Target, UPF0102 protein DLH72_00520 from unclassified Candidatus Gracilibacteria (possibly a single domain of it): MQKTTKQKGDKGELIAIKYLKSKGYDILDTNFKFGRFGEVDIIAEKEEFIYFFEVKYRENKKFGEPEESITKNKLQKFRQTIEFYVLKNNLDFEKIKFEVITILKEEKSYKLKHYKNLEI

Starting binder, a 122-residue nanobody (VHH): QVQLVESGGGSVQAGGSLRLSCAASGSDLILRAAGWYRQAPGKQRELVAAIMPGGGTYYADFVKGRFTISRDNAKNTVYLQMNSLKPEDTAVYYCKALISPLSNPRSLRPYWGQGTQVTVSS

In silico complex, binder last:
Amino acid sequence: MQKTTKQKGDKGELIAIKYLKSKGYDILDTNFKFGRFGEVDIIAEKEEFIYFFEVKYRENKKFGEPEESITKNKLQKFRQTIEFYVLKNNLDFEKIKFEVITILKEEKSYKLKHYKNLEI
Amino acid sequence: QVQLVESGGGSVQAGGSLRLSCAASGSDLILRAAGWYRQAPGKQRELVAAIMPGGGTYYADFVKGRFTISRDNAKNTVYLQMNSLKPEDTAVYYCKALISPLSNPRSLRPYWGQGTQVTVSS
Repeated sequence: MQKTTKQKGDKGELIAIKYLKSKGYDILDTNFKFGRFGEVDIIAEKEEFIYFFEVKYRENKKFGEPEESITKNKLQKFRQTIEFYVLKNNLDFEKIKFEVITILKEEKSYKLKHYKNLEI
Repeated sequence: QVQLVESGGGSVQAGGSLRLSCAASGSDLILRAAGWYRQAPGKQRELVAAIMPGGGTYYADFVKGRFTISRDNAKNTVYLQMNSLKPEDTAVYYCKALISPLSNPRSLRPYWGQGTQVTVSS
């Protein structure tokens, strides 16, 4: 029996959601998709802003910690999905934030980093 | 000053076709996400179709393959090809777009067109 990329992604998302709730975020959506053209892992609200999160999860540190960076192609899909969400929901683009949460599972713990206010 | 100018509306019999156009006027601007909405009398405005700069599209369920949204980035223009029109498609159709200056892509602002009437008679 083999874990899928989806199963690993779900585990990281659960950890990220728990963290975000503890920091006062209200979760609005998870795995929001723009057809086959892109996806956002977590959409949340805090105060007057809507936050779009990418969650990166790795179960061991054999090759170092998860990186906060995103490839150009992934970033384009991400922006496309965010713009669709903004268009559909009549949001103010100046009041959105793009952020990354990285999670590295270690033997008995998690190492979580929250990268705020990233350019998209 | 940026404006969205719609055209292509009119009257057509059921089964007919119309092509709506929405052109952004102005210089040194980028047309980003764009879409078509419609509003029939006494009803709420509803999203019909959307298209992103990279070409990704969305269609409302009621479209059922009858409409096609497209864009010409060189002309900052968005199109809605409407085929197999039905009387229930009768509405004012509005273009909406997120537009930014070339110099500041992060400064996106929403714009609406004035609306163009589509009337489909049986």

The site centred on a target helix carrying Gln76, Gln80, Glu83, Phe84, Val86 and Leu87, flanked by strand residues Phe34 and Phe37 and loop residues Asn90, Leu91 and Phe93. The nanobody met it with all three CDR loops and part of its framework. Residues are numbered sequentially along each chain, not by an antibody scheme. All structures, and all gains, losses and neutral effects, were computed rather than measured.

## Variant 1: position 108

The CDR3 mutation p.Leu108Val left predicted affinity about the same, so the starting design remained the current lead. Leucine had rested against target Glu83 and Phe93. The shorter valine kept only Phe93, suggesting that the Glu83 contact mattered little here.

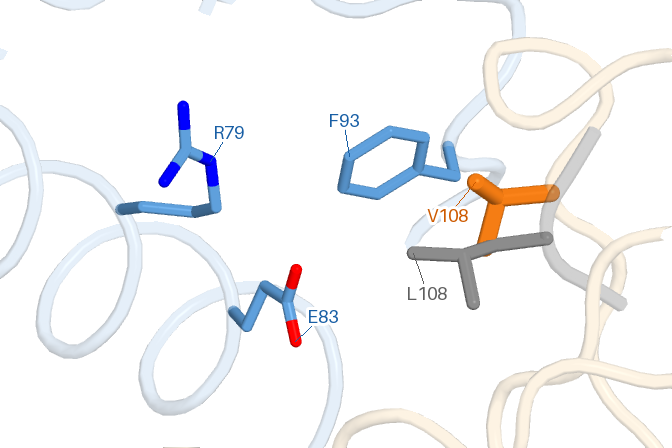
Binder p.Leu108Val beside target Arg79, Glu83 and Phe93, with the old side chain gray, the new one orange and target residues blue. Each close-up shows one of several predicted models, with close polar atoms joined by dashes; the text counts only contacts that most of the models share.

## Variant 2: positions 50 and 57

Together, p.Ala50Asp and p.Thr57Leu in CDR2 were predicted to weaken binding greatly. Ala50 had lain against target Phe84, and aspartate contacted both Phe84 and Leu87. Position 57 only grazed target Phe34 and Phe37 with either side chain. Placing a charge among hydrophobic residues was the likelier problem, though neither mutation was tested alone.

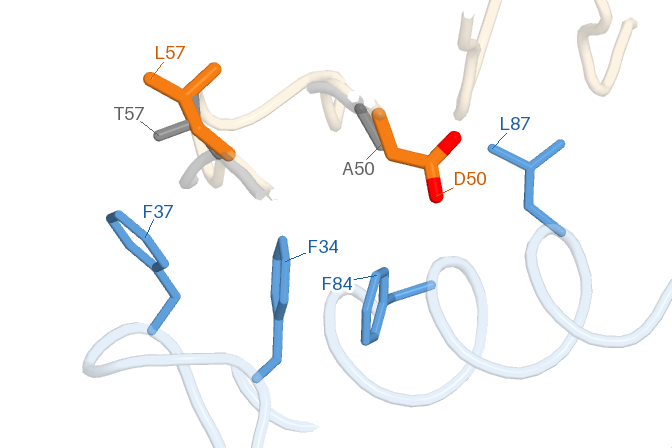
Binder p.Ala50Asp and p.Thr57Leu with target Phe34, Phe37, Phe84 and Leu87.

## Variant 3: positions 52 and 109

With p.Met52Phe in CDR2 and p.Arg109Leu in CDR3, predicted affinity was far lower. Phenylalanine kept methionine's contacts with target Phe34, Gln80, Glu83 and Phe84 and added Leu87, while Leu109 gave up arginine's salt bridge to target Glu94. Binder Ala33 and Lys96 lost hydrogen bonds to the helix, and Ala50 left Phe84. The rigid ring may have displaced its neighbours, but the lost salt bridge could also have contributed.

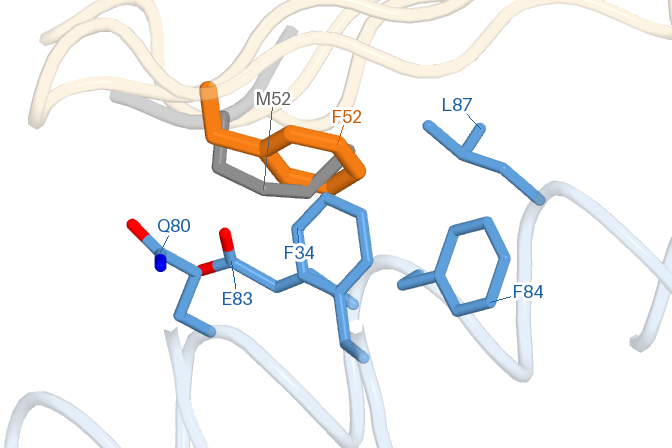
Binder p.Met52Phe with target Phe34, Gln80, Glu83, Phe84 and Leu87.

## Variant 4: position 32

In CDR1, p.Arg32His was predicted to be tolerated, and the current lead stood. Arginine had formed a salt bridge with target Glu83 but also sat near the positive Arg79, whereas histidine merely brushed Glu83. Binder Pro53 gained contact with Glu83, and the bridge from binder Arg109 to target Glu94 disappeared. Losing both attraction and repulsion at position 32 may have roughly balanced out.

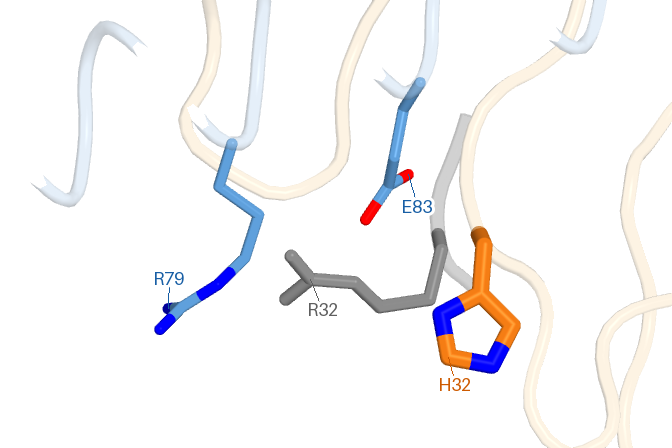
Binder p.Arg32His with target Arg79 and Glu83.

## Variant 5: positions 33 and 56

Combining p.Ala33Leu in CDR1 with p.Gly56Pro in CDR2 was predicted to be severely damaging. Ala33 and Gly56 had made backbone hydrogen bonds to target Glu83 and Gln80, respectively. The variant could not be placed reliably on the target, so its contacts offered no explanation. Leucine's bulk or proline's restricted backbone could have been responsible.

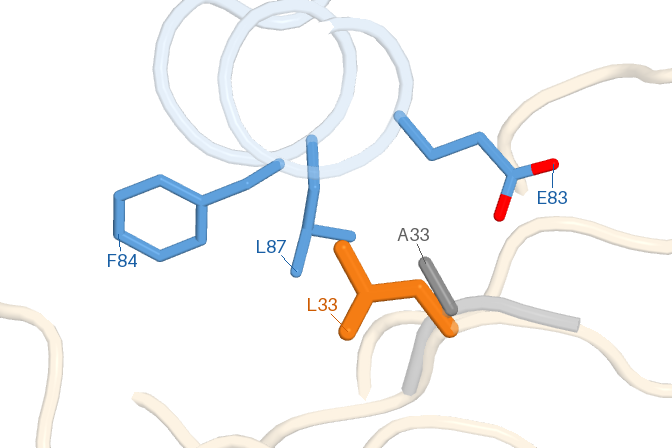
Binder p.Ala33Leu with target Glu83, Phe84 and Leu87.

## Variant 6: positions 32 and 58

The variant carrying p.Arg32Lys and p.Tyr58Met was predicted to bind more weakly. Lysine lost the salt bridge to target Glu83, which binder Pro53 again contacted. In CDR2, methionine still met target Phe34 and Phe84, but without tyrosine's flat ring. Since histidine at 32 had shed the same bridge harmlessly, the missing aromatic ring was the more plausible cause.

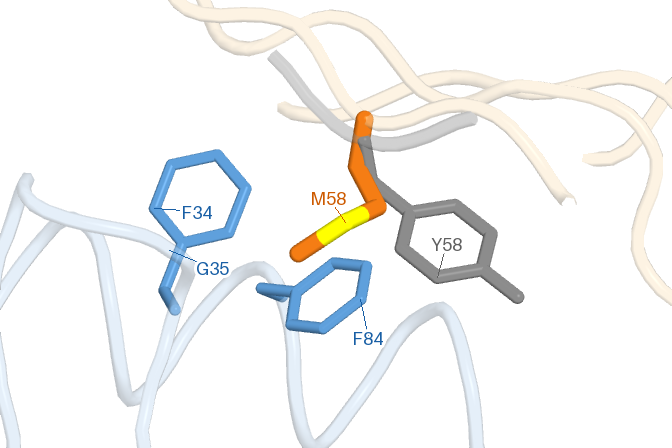
Binder p.Tyr58Met with target Phe34, Gly35 and Phe84.

## Variant 7: position 108

Predicted affinity was essentially unchanged by p.Leu108Met, which was not kept. Like valine, methionine held on to target Phe93 and let go of Glu83. The position appeared to accept hydrophobic side chains of differing shape.

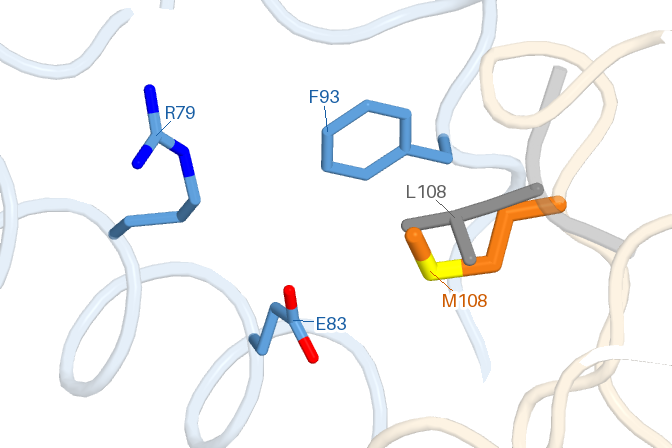
Binder p.Leu108Met with target Arg79, Glu83 and Phe93.

## Variant 8: position 110

The CDR3 mutation p.Pro110His increased predicted affinity, and this variant became the current lead. Proline had made no lasting contact with the target. Histidine settled against target Val86, Leu87 and Asn90 and hydrogen-bonded to the Leu91 backbone. A ring with polar nitrogens seemed well suited to the end of the helix, where hydrophobic surface adjoined an accessible backbone. Binder Arg32 also moved clear of target Arg79, while Arg109 lost its bridge to target Glu94.

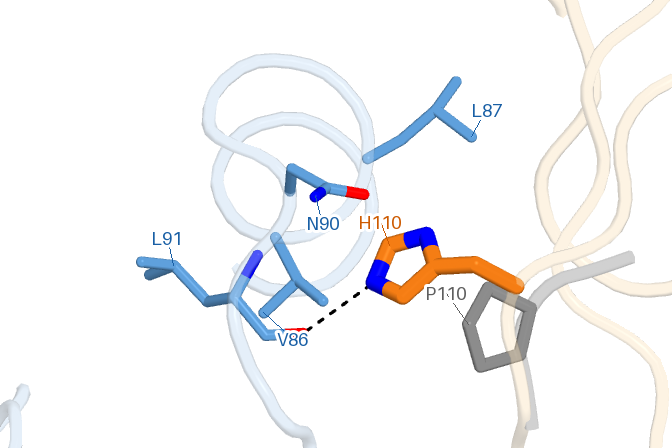
Binder p.Pro110His with target Val86, Leu87, Asn90 and Leu91.

## Variant 9: position 35

Predicted affinity fell sharply with p.Gly35Gln in the binder's CDR1. Glycine had only just reached target Leu87, and the glutamine variant gave no trustworthy model of the complex. There may have been no room for a long side chain, although no contacts were available to confirm this.

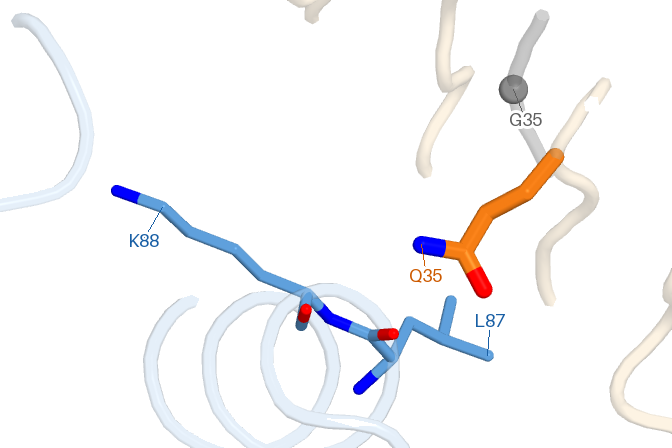
Binder p.Gly35Gln with target Leu87 and Lys88.

## Variant 10: position 110

Relative to the current lead, p.His110Val was predicted to weaken binding. Valine only skimmed target Val86 and Leu91, giving up histidine's contacts with Leu87 and Asn90 and its hydrogen bond. Binder Ala33 also lost Leu87, and Arg32 returned towards target Arg79. Together with the proline result, this suggested that the position needed reach and a polar group.

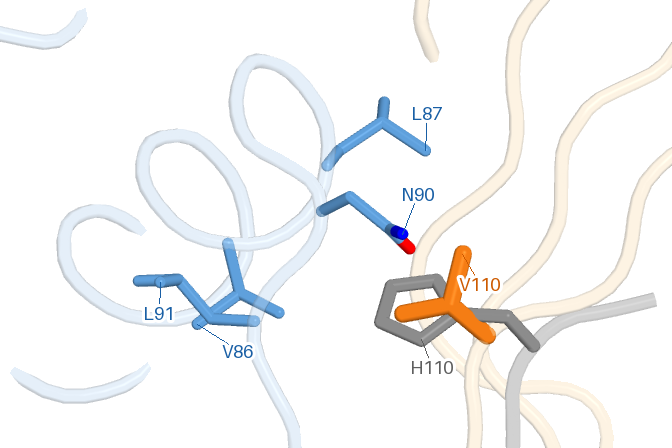
Binder p.His110Val with target Val86, Leu87, Asn90 and Leu91.

## Variant 11: position 52

The p.Met52Ser variant was predicted to bind more tightly and, retaining His110, became the current lead. Serine gave up methionine's contacts with target Glu83 and Phe84, kept Phe34 and Gln80, and added a hydrogen bond to Gln80. Binder Gly56 lost its own bond to Gln80, but binder Pro53 and Leu47 gained contact with target Gln80 and Lys88, respectively. A small polar residue may have let CDR2 sit more snugly against the helix.

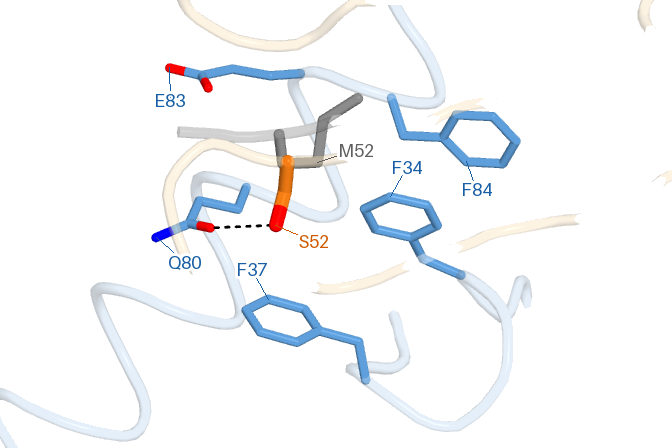
Binder p.Met52Ser with target Phe34, Phe37, Gln80, Glu83 and Phe84.

## Variant 12: positions 33 and 52

Introducing p.Ala33Phe with p.Ser52Asp lowered predicted affinity greatly. Alanine had touched target Glu83 and Leu87, whereas phenylalanine spread across Phe34, Gln80, Glu83 and Phe84. Aspartate kept only target Phe34 and lost serine's hydrogen bond. Binder Pro53 and Gly54 also parted from Gln80, and His110 from Leu87. Crowding at 33, the charge at 52, or both could have unseated the loops.

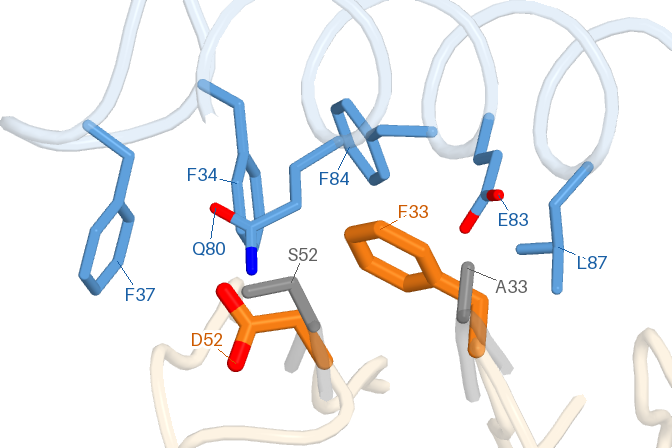
Binder p.Ala33Phe and p.Ser52Asp with target Phe34, Phe37, Gln80, Glu83, Phe84 and Leu87.

## Variant 13: positions 33 and 54

The pair p.Ala33Val and p.Gly54Ser was predicted to be advantageous, and both joined His110 and Ser52 in the current lead. Valine traded alanine's contact with target Leu87 for Phe34 and Phe84, while keeping Glu83. In CDR2, serine preserved glycine's backbone bond to target Gln80 and added side-chain hydrogen bonds to Gln76 and Gln80. Binder Tyr37, Ala50 and Ser52 gained contact with target Leu87, Phe34 and Phe37, respectively. Better hydrophobic filling and added polar bonding were both plausible contributors, and their shares were not separated.

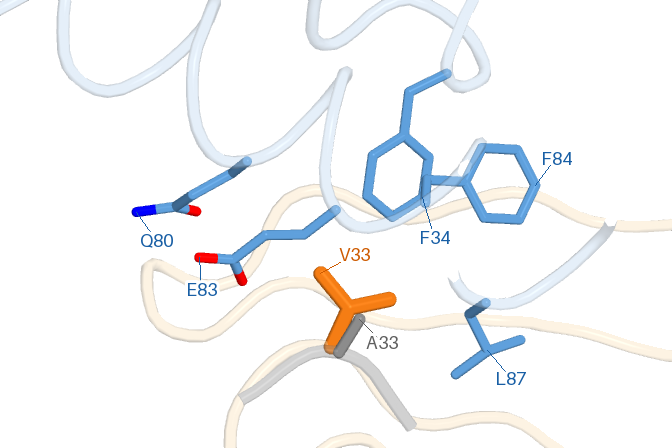
Binder p.Ala33Val with target Phe34, Gln80, Glu83, Phe84 and Leu87.

## Variant 14: position 33

On its own, p.Val33Tyr caused a large decrease in predicted affinity. Tyrosine kept valine's partners, target Phe34, Glu83 and Phe84, and hydrogen-bonded to the Gln80 backbone. However, binder Arg32, Tyr37 and Ala50 lost their close contacts with target Glu83, Leu87 and Phe34, respectively. The large ring probably propped the surfaces apart, consistent with the earlier variants carrying leucine or phenylalanine here.

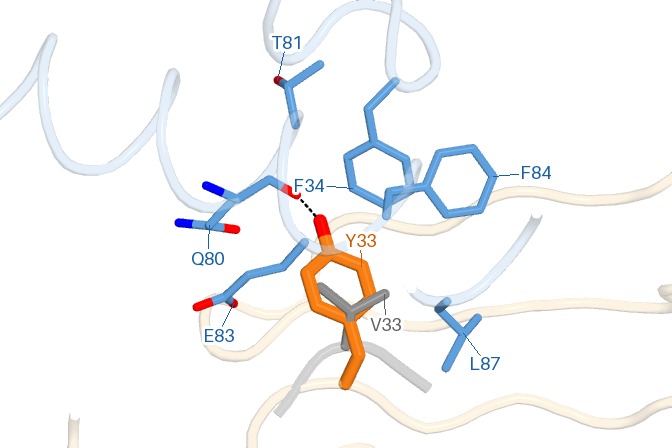
Binder p.Val33Tyr with target Phe34, Gln80, Thr81, Glu83, Phe84 and Leu87.

## Variant 15: position 34

The binder's CDR1 mutation p.Ala34Ser was predicted to be neutral and was not carried forward. Both alanine and serine lay at the fringe of target Leu87, so the hydroxyl had little to engage. Binder Val33 picked up target Gln80 without evident benefit.

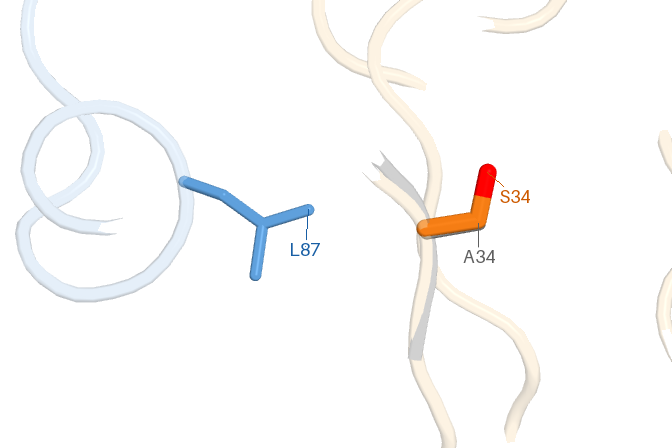
Binder p.Ala34Ser with target Leu87.

## Variant 16: positions 52 and 108

With p.Ser52Asp and p.Leu108Ile, the nanobody was predicted to bind far more weakly. Aspartate stayed beside target Phe34 and Gln80 but lost Phe37 and the hydrogen bond to Gln80. Binder Val33 and Ala50 lost target Phe34, and Tyr37 lost Leu87. Isoleucine kept only target Phe93, as the tolerated valine and methionine had, which pointed to the charge beside the aromatic patch as the likelier cause.

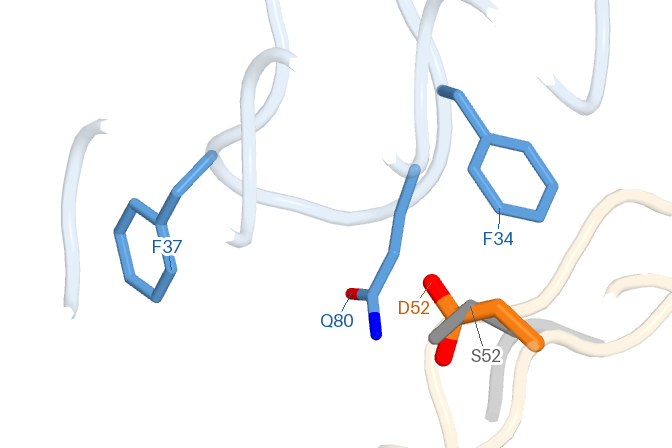
Binder p.Ser52Asp with target Phe34, Phe37 and Gln80.

## Overall lead and site preferences

Variant 13 was the best design, carrying p.Ala33Val, p.Met52Ser, p.Gly54Ser and p.Pro110His. Its predicted affinity was far higher than that of the starting design, and its interface was modelled with confidence.

Final sequence: QVQLVESGGGSVQAGGSLRLSCAASGSDLILRVAGWYRQAPGKQRELVAAISPSGGTYYADFVKGRFTISRDNAKNTVYLQMNSLKPEDTAVYYCKALISPLSNPRSLRHYWGQGTQVTVSS

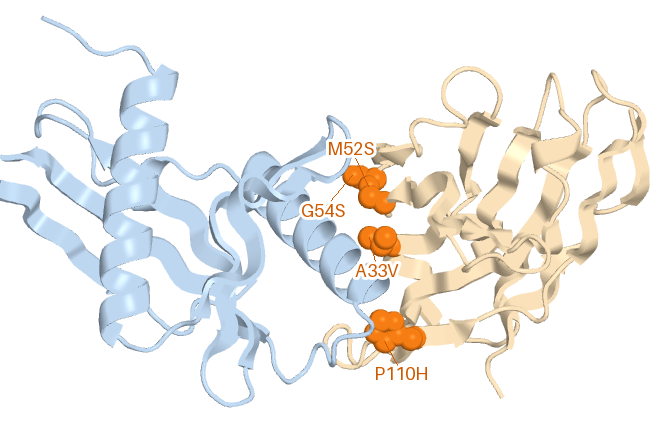
The whole final complex, with the target pale blue, the binder pale orange and the side chains that differ from the start as orange spheres.

The predictions favored compact, nonpolar binder residues against target Phe34 and Phe84, namely Val33 and Ala50, with the aromatic Tyr58 alongside. Facing target Gln76 and Gln80, they favored small, neutral hydrogen-bonding residues, supported directly for Ser52 and only jointly with Val33 for Ser54. At the other end of the helix, they favored His110, which covered hydrophobic surface and reached the target's Leu91 backbone. Binder Tyr37, Lys96 and Leu98 also surrounded target Leu87, but were never varied.

Binder position 108 accepted leucine, valine or methionine against target Phe93, and the salt bridges from binder Arg32 and Arg109 appeared dispensable. The predictions argued against bulky residues at binder positions 33 and 35 and, with the caveat that these were only tested in pairs, against phenylalanine at 52, proline at 56 and aspartate at 50 or 52. Overall, they favored side chains that fitted their own spot without dislodging their neighbours from the target.